Researcher: The target is a UBC core domain-containing protein from a viral metagenome: MTNKLFVKRISKEILMYKNDNFKFPNLILRYNEDDLLKWYFIVYDLKDTVFENGIYFGKVTLPNEYPLKPPDFVFITPNGRFQTEKKICTTFSAYHQETYTSTWNILTMMEGMISFMTDQNPDIGLGSMETTIEDKKYLANSSLAWNLQNKEFVKIFPDINDLIKNNLD

The starting design is an 85-residue minibinder: GAAEIDALVAKLLKQAERFDALSAEERRRALRKMKRQARKVLGSREEFKEFFRRFLAAARELNGGDPNYAQNVILLYLVPVYFYN

The predicted pose of the binder on its target:
Amino acid sequence: MTNKLFVKRISKEILMYKNDNFKFPNLILRYNEDDLLKWYFIVYDLKDTVFENGIYFGKVTLPNEYPLKPPDFVFITPNGRFQTEKKICTTFSAYHQETYTSTWNILTMMEGMISFMTDQNPDIGLGSMETTIEDKKYLANSSLAWNLQNKEFVKIFPDINDLIKNNLD
Amino acid sequence: GAAEIDALVAKLLKQAERFDALSAEERRRALRKMKRQARKVLGSREEFKEFFRRFLAAARELNGGDPNYAQNVILLYLVPVYFYN
Repeated sequence: MTNKLFVKRISKEILMYKNDNFKFPNLILRYNEDDLLKWYFIVYDLKDTVFENGIYFGKVTLPNEYPLKPPDFVFITPNGRFQTEKKICTTFSAYHQETYTSTWNILTMMEGMISFMTDQNPDIGLGSMETTIEDKKYLANSSLAWNLQNKEFVKIFPDINDLIKNNLD
Repeated sequence: GAAEIDALVAKLLKQAERFDALSAEERRRALRKMKRQARKVLGSREEFKEFFRRFLAAARELNGGDPNYAQNVILLYLVPVYFYN
């Protein structure tokens, strides 16, 4: 159920992401112009991690009650850290409403999630997978090729090579 | 105890001041350091919930408004440390 709070909030988040001063270089975001509840991301260039060469595609689904209720995050690209096409069970979900605040936005949640991804502690229960370092590196190195075989990825990010080439964004 | 939690809040808010000046890689390292600092003080979910409330209150007082980007990322990162099932 979309309301005026939602539309006002999402407009501000779009402007924040498009602001030239926003500096989180590991993240590319796009949204469905026909359905603002559906967002798509690329996480990449995670320097000094086993994921460094990875280009990871995923989705953010906003509830109608956003920002009063948290979004769902799903990784699509195999990465060895999170199970693919499954909701990442985080404290952003309804399980932990006592430790949620509506001042969190998609950008802060993405940076927090990316920071979880790169934390080498295997006890994080966020739809996590136990895989070797070698498996994670293999998946990172093969991730772009994997993405290019995914029709949804190609539809949403047909310009991925140009986006990655421009590291100053 | 309450005194240790308040000291942790002050420490992390101070560290948050430099967060925007750090590279993305440096921010991730800083967050891991903050996790280690928090684990030395907060031994339970209940202590973390108290920390969460105090951190938000202190951030609001400091900012005269909502927590800023860095303060929100710090909280986001720490929450799953205590709520992994």

How does it sit?

Modeller: Binder helix 4 lays Y69, V73, L76 and Y77 against the target from W104 to D119. Helix 2 adds salt bridges to target E111 and D119, while helix 3 covers E98 to Y100. All structures and binding outcomes here are computed from models, not measured.

Researcher: Does R28M strengthen or weaken the complex?

Modeller: It weakens it greatly, by prediction. In helix 2, the arginine hydrogen-bonds to target N26 and rests against S115 and T118. With methionine no reliable pose emerges, suggesting that the polar tip matters.

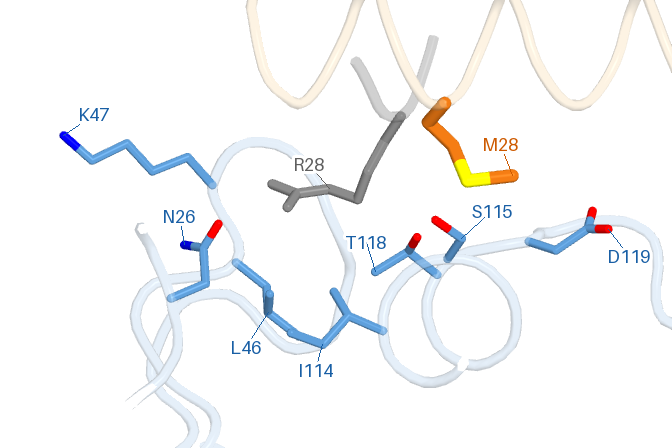
R28M near target N26, S115 and T118, with the old side chain gray, the new one orange and target residues blue. Dashes in these pictures mark polar contacts in a single prediction; the text counts only contacts that most of the models share.

Researcher: Which binds more strongly, A24N or the starting design?

Modeller: The starting design, by a wide predicted margin. This helix 2 alanine nestles against target F24 and P25. Asparagine leaves the pose uncertain, perhaps being too large and polar for that spot.

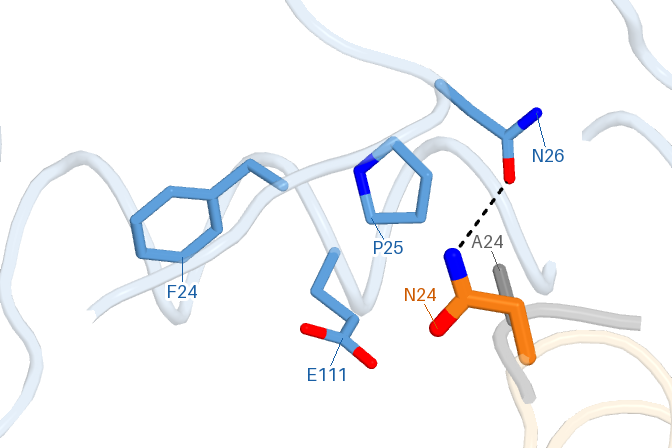
A24N beside target F24 and P25.

Researcher: Would L31Q+K49R+Y84H hold the target more firmly?

Modeller: No, far less firmly, the models suggest. Binder L31 grazes target S115, K49 pairs with E98, and Y84 lies against D123 to G125. The variant finds no dependable pose, and blame cannot be assigned to one mutation.

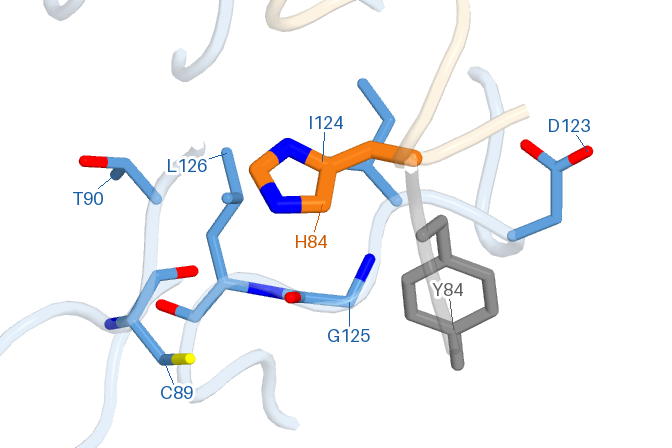
Y84H near target D123 to L126, with the variant overlaid on the earlier pose.

Researcher: Is Y84F alone likely to strengthen binding?

Modeller: No, it is predicted to be neutral. The ring, in the binder's tail, trades target D123 to G125 for T91 and L126, so its hydroxyl seems dispensable. The starting design stays.

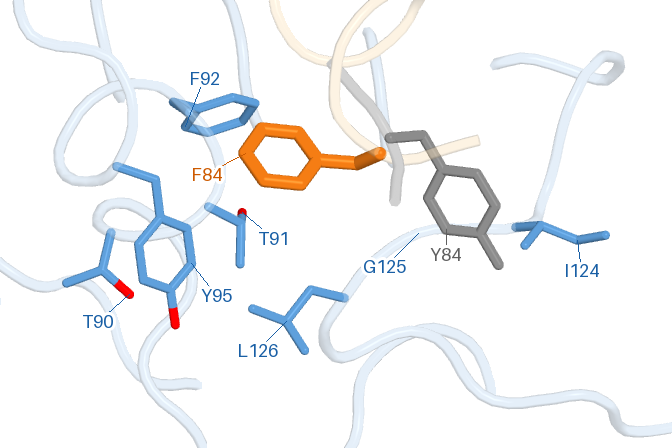
Y84F among target T91, I124, G125 and L126.

Researcher: Does D66E make a better binder?

Modeller: Yes, in the predictions, and it becomes the best design so far. Both acids touch target T103 from a binder loop, so that contact doesn't explain the gain. Elsewhere, binder R28 reaches target I114 and F52 reaches T101, though other contacts lapse.

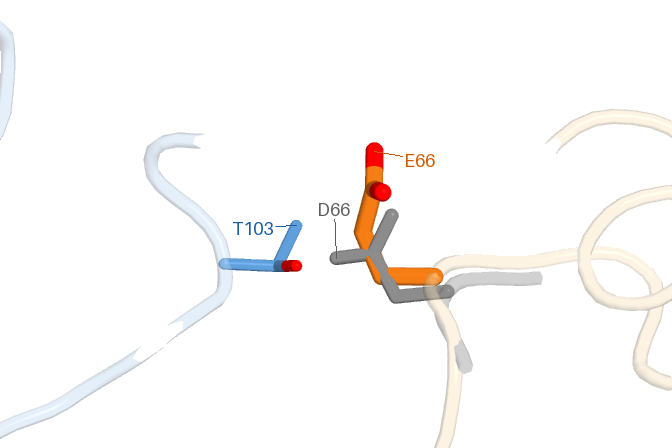
D66E beside target T103.

Researcher: True or false: adding R45K leaves it binding less well.

Modeller: False; predicted binding is about the same. This helix 3 arginine only brushes target Y95 and H96, so little is lost when lysine makes no lasting contact. It isn't kept.

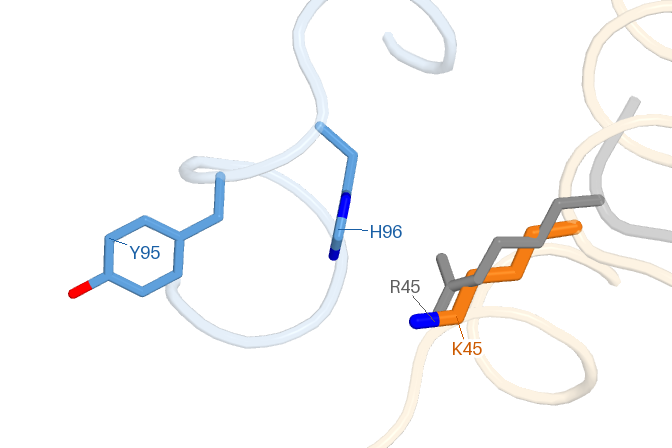
R45K near target Y95 and H96.

Researcher: Does E25D+E66A+F83L strengthen or weaken the complex?

Modeller: The prediction is that it weakens it. Binder D25 sits near target D48, possibly repelling it, and A66 nearly lets go of T103. Binder L83 gains contact with target T91, H96 and T99, but the individual effects can't be separated.

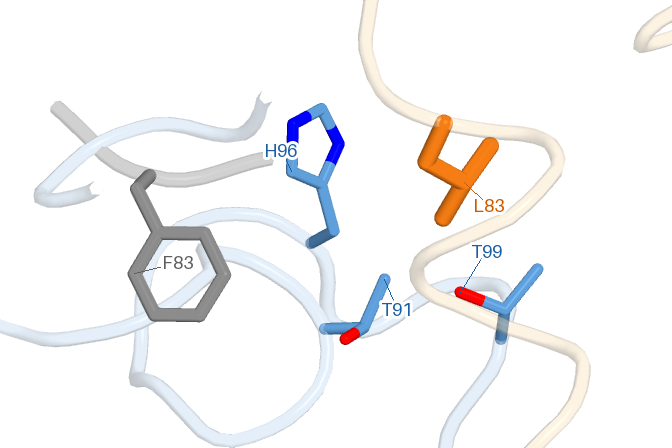
F83L near target T91, H96 and T99, with the old binder overlaid on the new pose.

Researcher: How does F52L rank against the best design so far?

Modeller: Lower in predicted binding. From helix 3, the phenylalanine spans target E98 to T101 and W104. Leucine just skims T99 and the binder shifts, so this patch seems to need the broad ring.

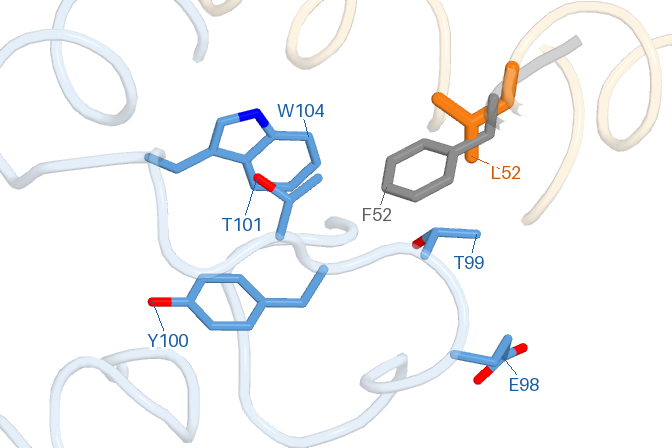
F52L facing target E98 to T101 and W104.

Researcher: Would V79F give a firmer hold?

Modeller: No, a looser one is expected. This helix 4 position keeps target T99 and adds Y95, but binder F52 and L56 both lose target T101. The extra bulk may push helix 3 away.

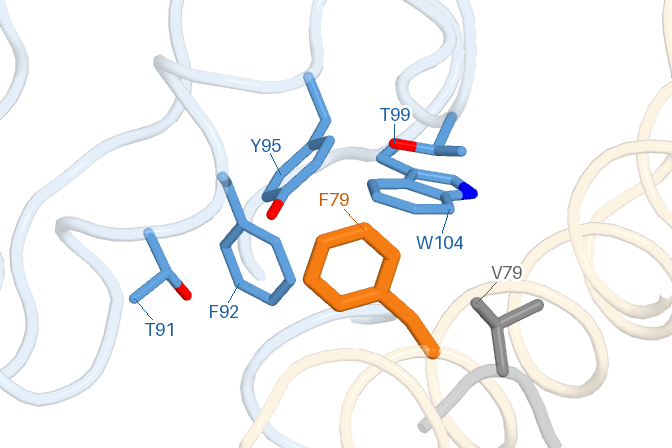
V79F near target Y95 and T99.

Researcher: Is L76F likely to strengthen binding?

Modeller: Yes, the models favor it, and it joins D66E in the best design so far. In mid-helix 4, leucine contacts target F92, W104, M109 and F116. Phenylalanine keeps them all and adds G112, probably filling the room that glycine leaves in this hydrophobic pocket.

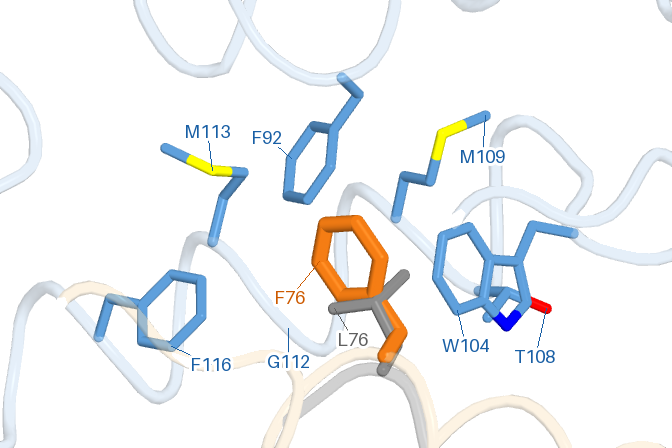
L76F among target F92, W104, M109, G112 and F116.

Researcher: Does R45K make a better binder on this background?

Modeller: No, the predicted binding is no different. Both long, positive side chains lean on target Y95 and appear interchangeable. Arginine stays.

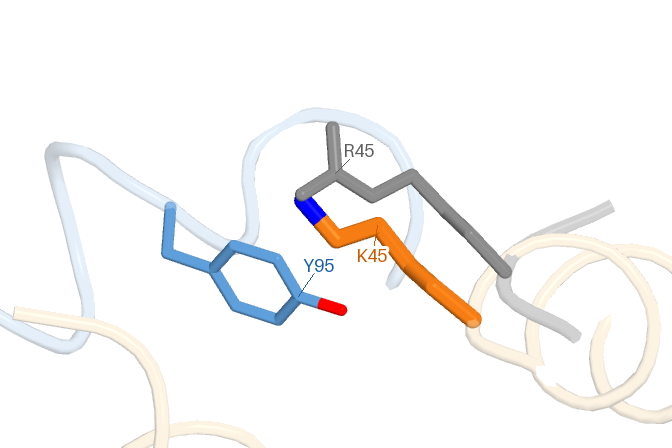
R45K beside target Y95.

Researcher: True or false: K35H+V81S+N85K binds less well than the best design so far.

Modeller: False; it is modelled to bind about as well, and isn't adopted. Binder position 35 loses its salt bridge to target D119, S81 loosens from I124, and K85 grazes D123. New contacts from binder F83 and Y84 may compensate.

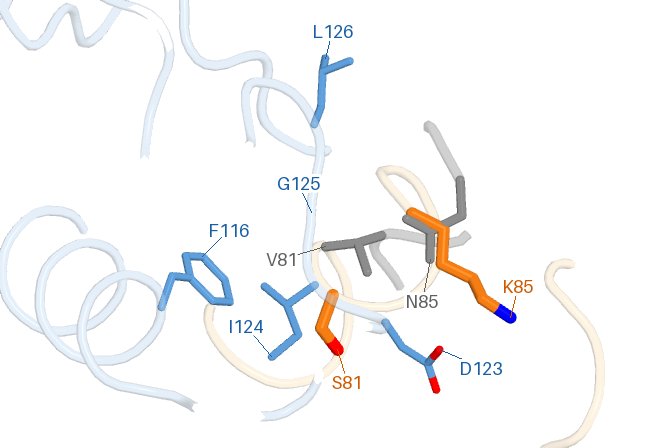
N85K and V81S near target F116, D123 and I124.

Researcher: Does N72Y strengthen or weaken the complex?

Modeller: It weakens it sharply in the models. This helix 4 asparagine hydrogen-bonds to both the side chain and backbone of target T103. Tyrosine touches more residues but loses the bond to T103's backbone, and binder F52 leaves target T101. The ring is plausibly too bulky here.

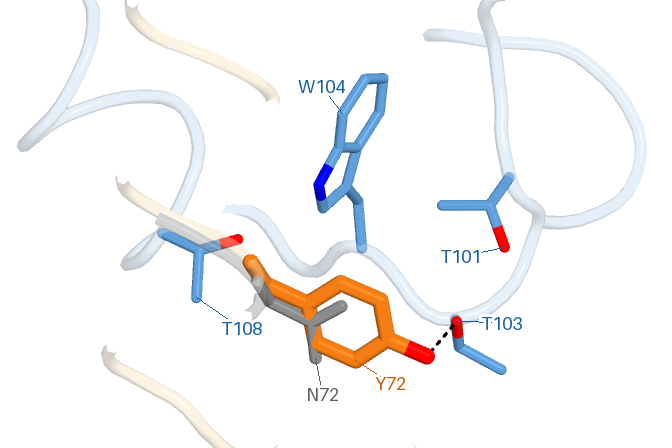
N72Y near target T101, T103, W104 and T108.

Researcher: Which ranks higher, L31D+L75I+V81W or the best design so far?

Modeller: The best design so far is predicted to be far stronger. Binder D31 hydrogen-bonds to target S115, I75 trades W104 for F92, and W81 reaches in among C89, M113 and F116. The pose moves, and binder R27 loses contacts with target K23 and E111. The tryptophan may force that move, but it isn't tested alone.

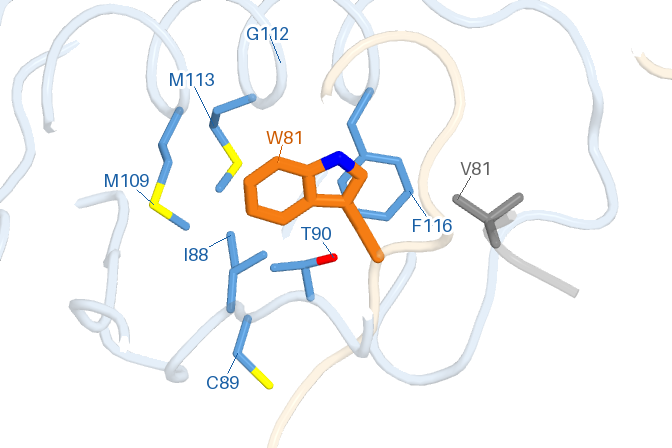
V81W among target C89, M113 and F116, with the old binder overlaid on the new pose.

Researcher: Would V73E grip more firmly?

Modeller: No, less firmly, as computed. The helix 4 valine sits against target T108 and E111. Glutamate brings a negative charge beside E111, which also loses its hydrogen bond to binder Y69. Repulsion is the likely cause.

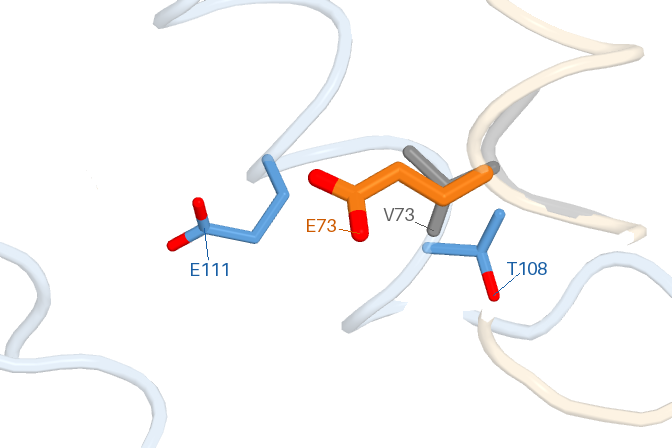
V73E beside target T108 and E111.

Researcher: Is R28L likely to strengthen binding?

Modeller: No, predicted binding drops. Leucine retains target S115 but loses I114 and the hydrogen bond to N26. As with methionine, a hydrophobic chain apparently cannot replace arginine's polar tip.

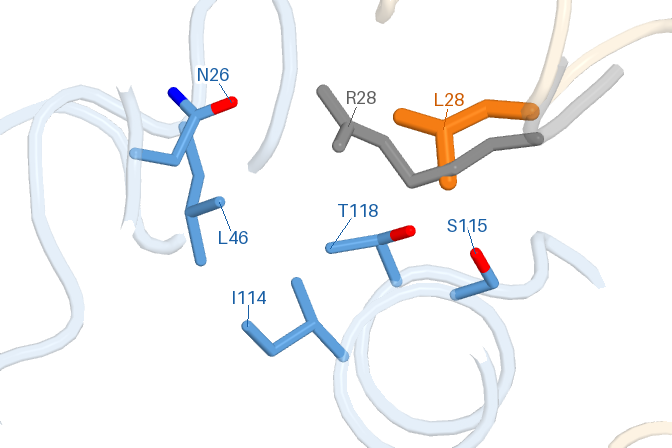
R28L near target N26, I114 and S115.

Researcher: Does E46D+N72Q+P80L make a better binder?

Modeller: Yes, by prediction, and all three are kept. Binder position 46 makes no stable target contact either way. Q72, slimmer than tyrosine, gives up the hydrogen bonds to target T103 and forms one to T108. L80 meets target F92, M113 and F116, where proline had no lasting contact, and leucine also suits a helix better. The pose shifts, and no single mutation can take the credit.

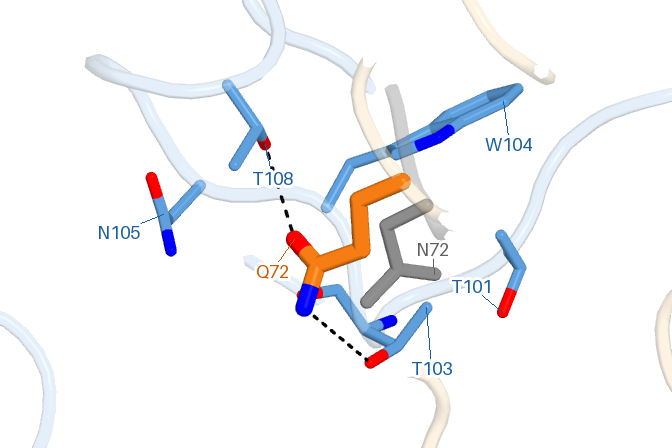
N72Q near target T103, W104 and T108.

Researcher: Which design is best overall?

Modeller: The one carrying E46D+D66E+N72Q+L76F+P80L, with a confidently modelled interface and far better predicted binding than the start: GAAEIDALVAKLLKQAERFDALSAEERRRALRKMKRQARKVLGSRDEFKEFFRRFLAAARELNGGEPNYAQQVILFYLVLVYFYN

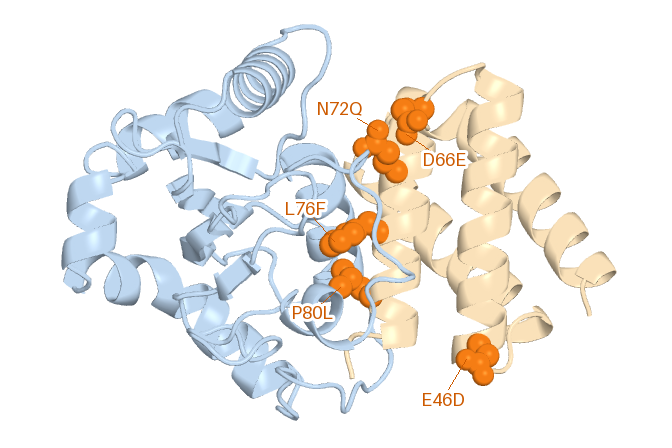
The final complex, with the target pale blue, the binder pale orange and side chains that differ from the start as orange spheres.

Researcher: What does this target want from a binder?

Modeller: The predictions favor a hydrophobic center on helix 4, with binder F76 in the pocket of target F92, W104, M109 and G112. Leucine at binder 80 and glutamine at 72 fit alongside, though they are supported only as part of a combination. Binder F52 supplies a broad ring over target E98 to T101, and Y69 hydrogen-bonds to E111. At the rim, the models prefer binder R28 reaching target N26, a small A24, and glutamate over aspartate at 66. Binder positions 45 and 84 tolerate conservative swaps.

The predictions disfavor large rings at binder 72 and 79, leucine at 52, asparagine at 24, a hydrophobic replacement for R28, and an acid at 73 facing target E111.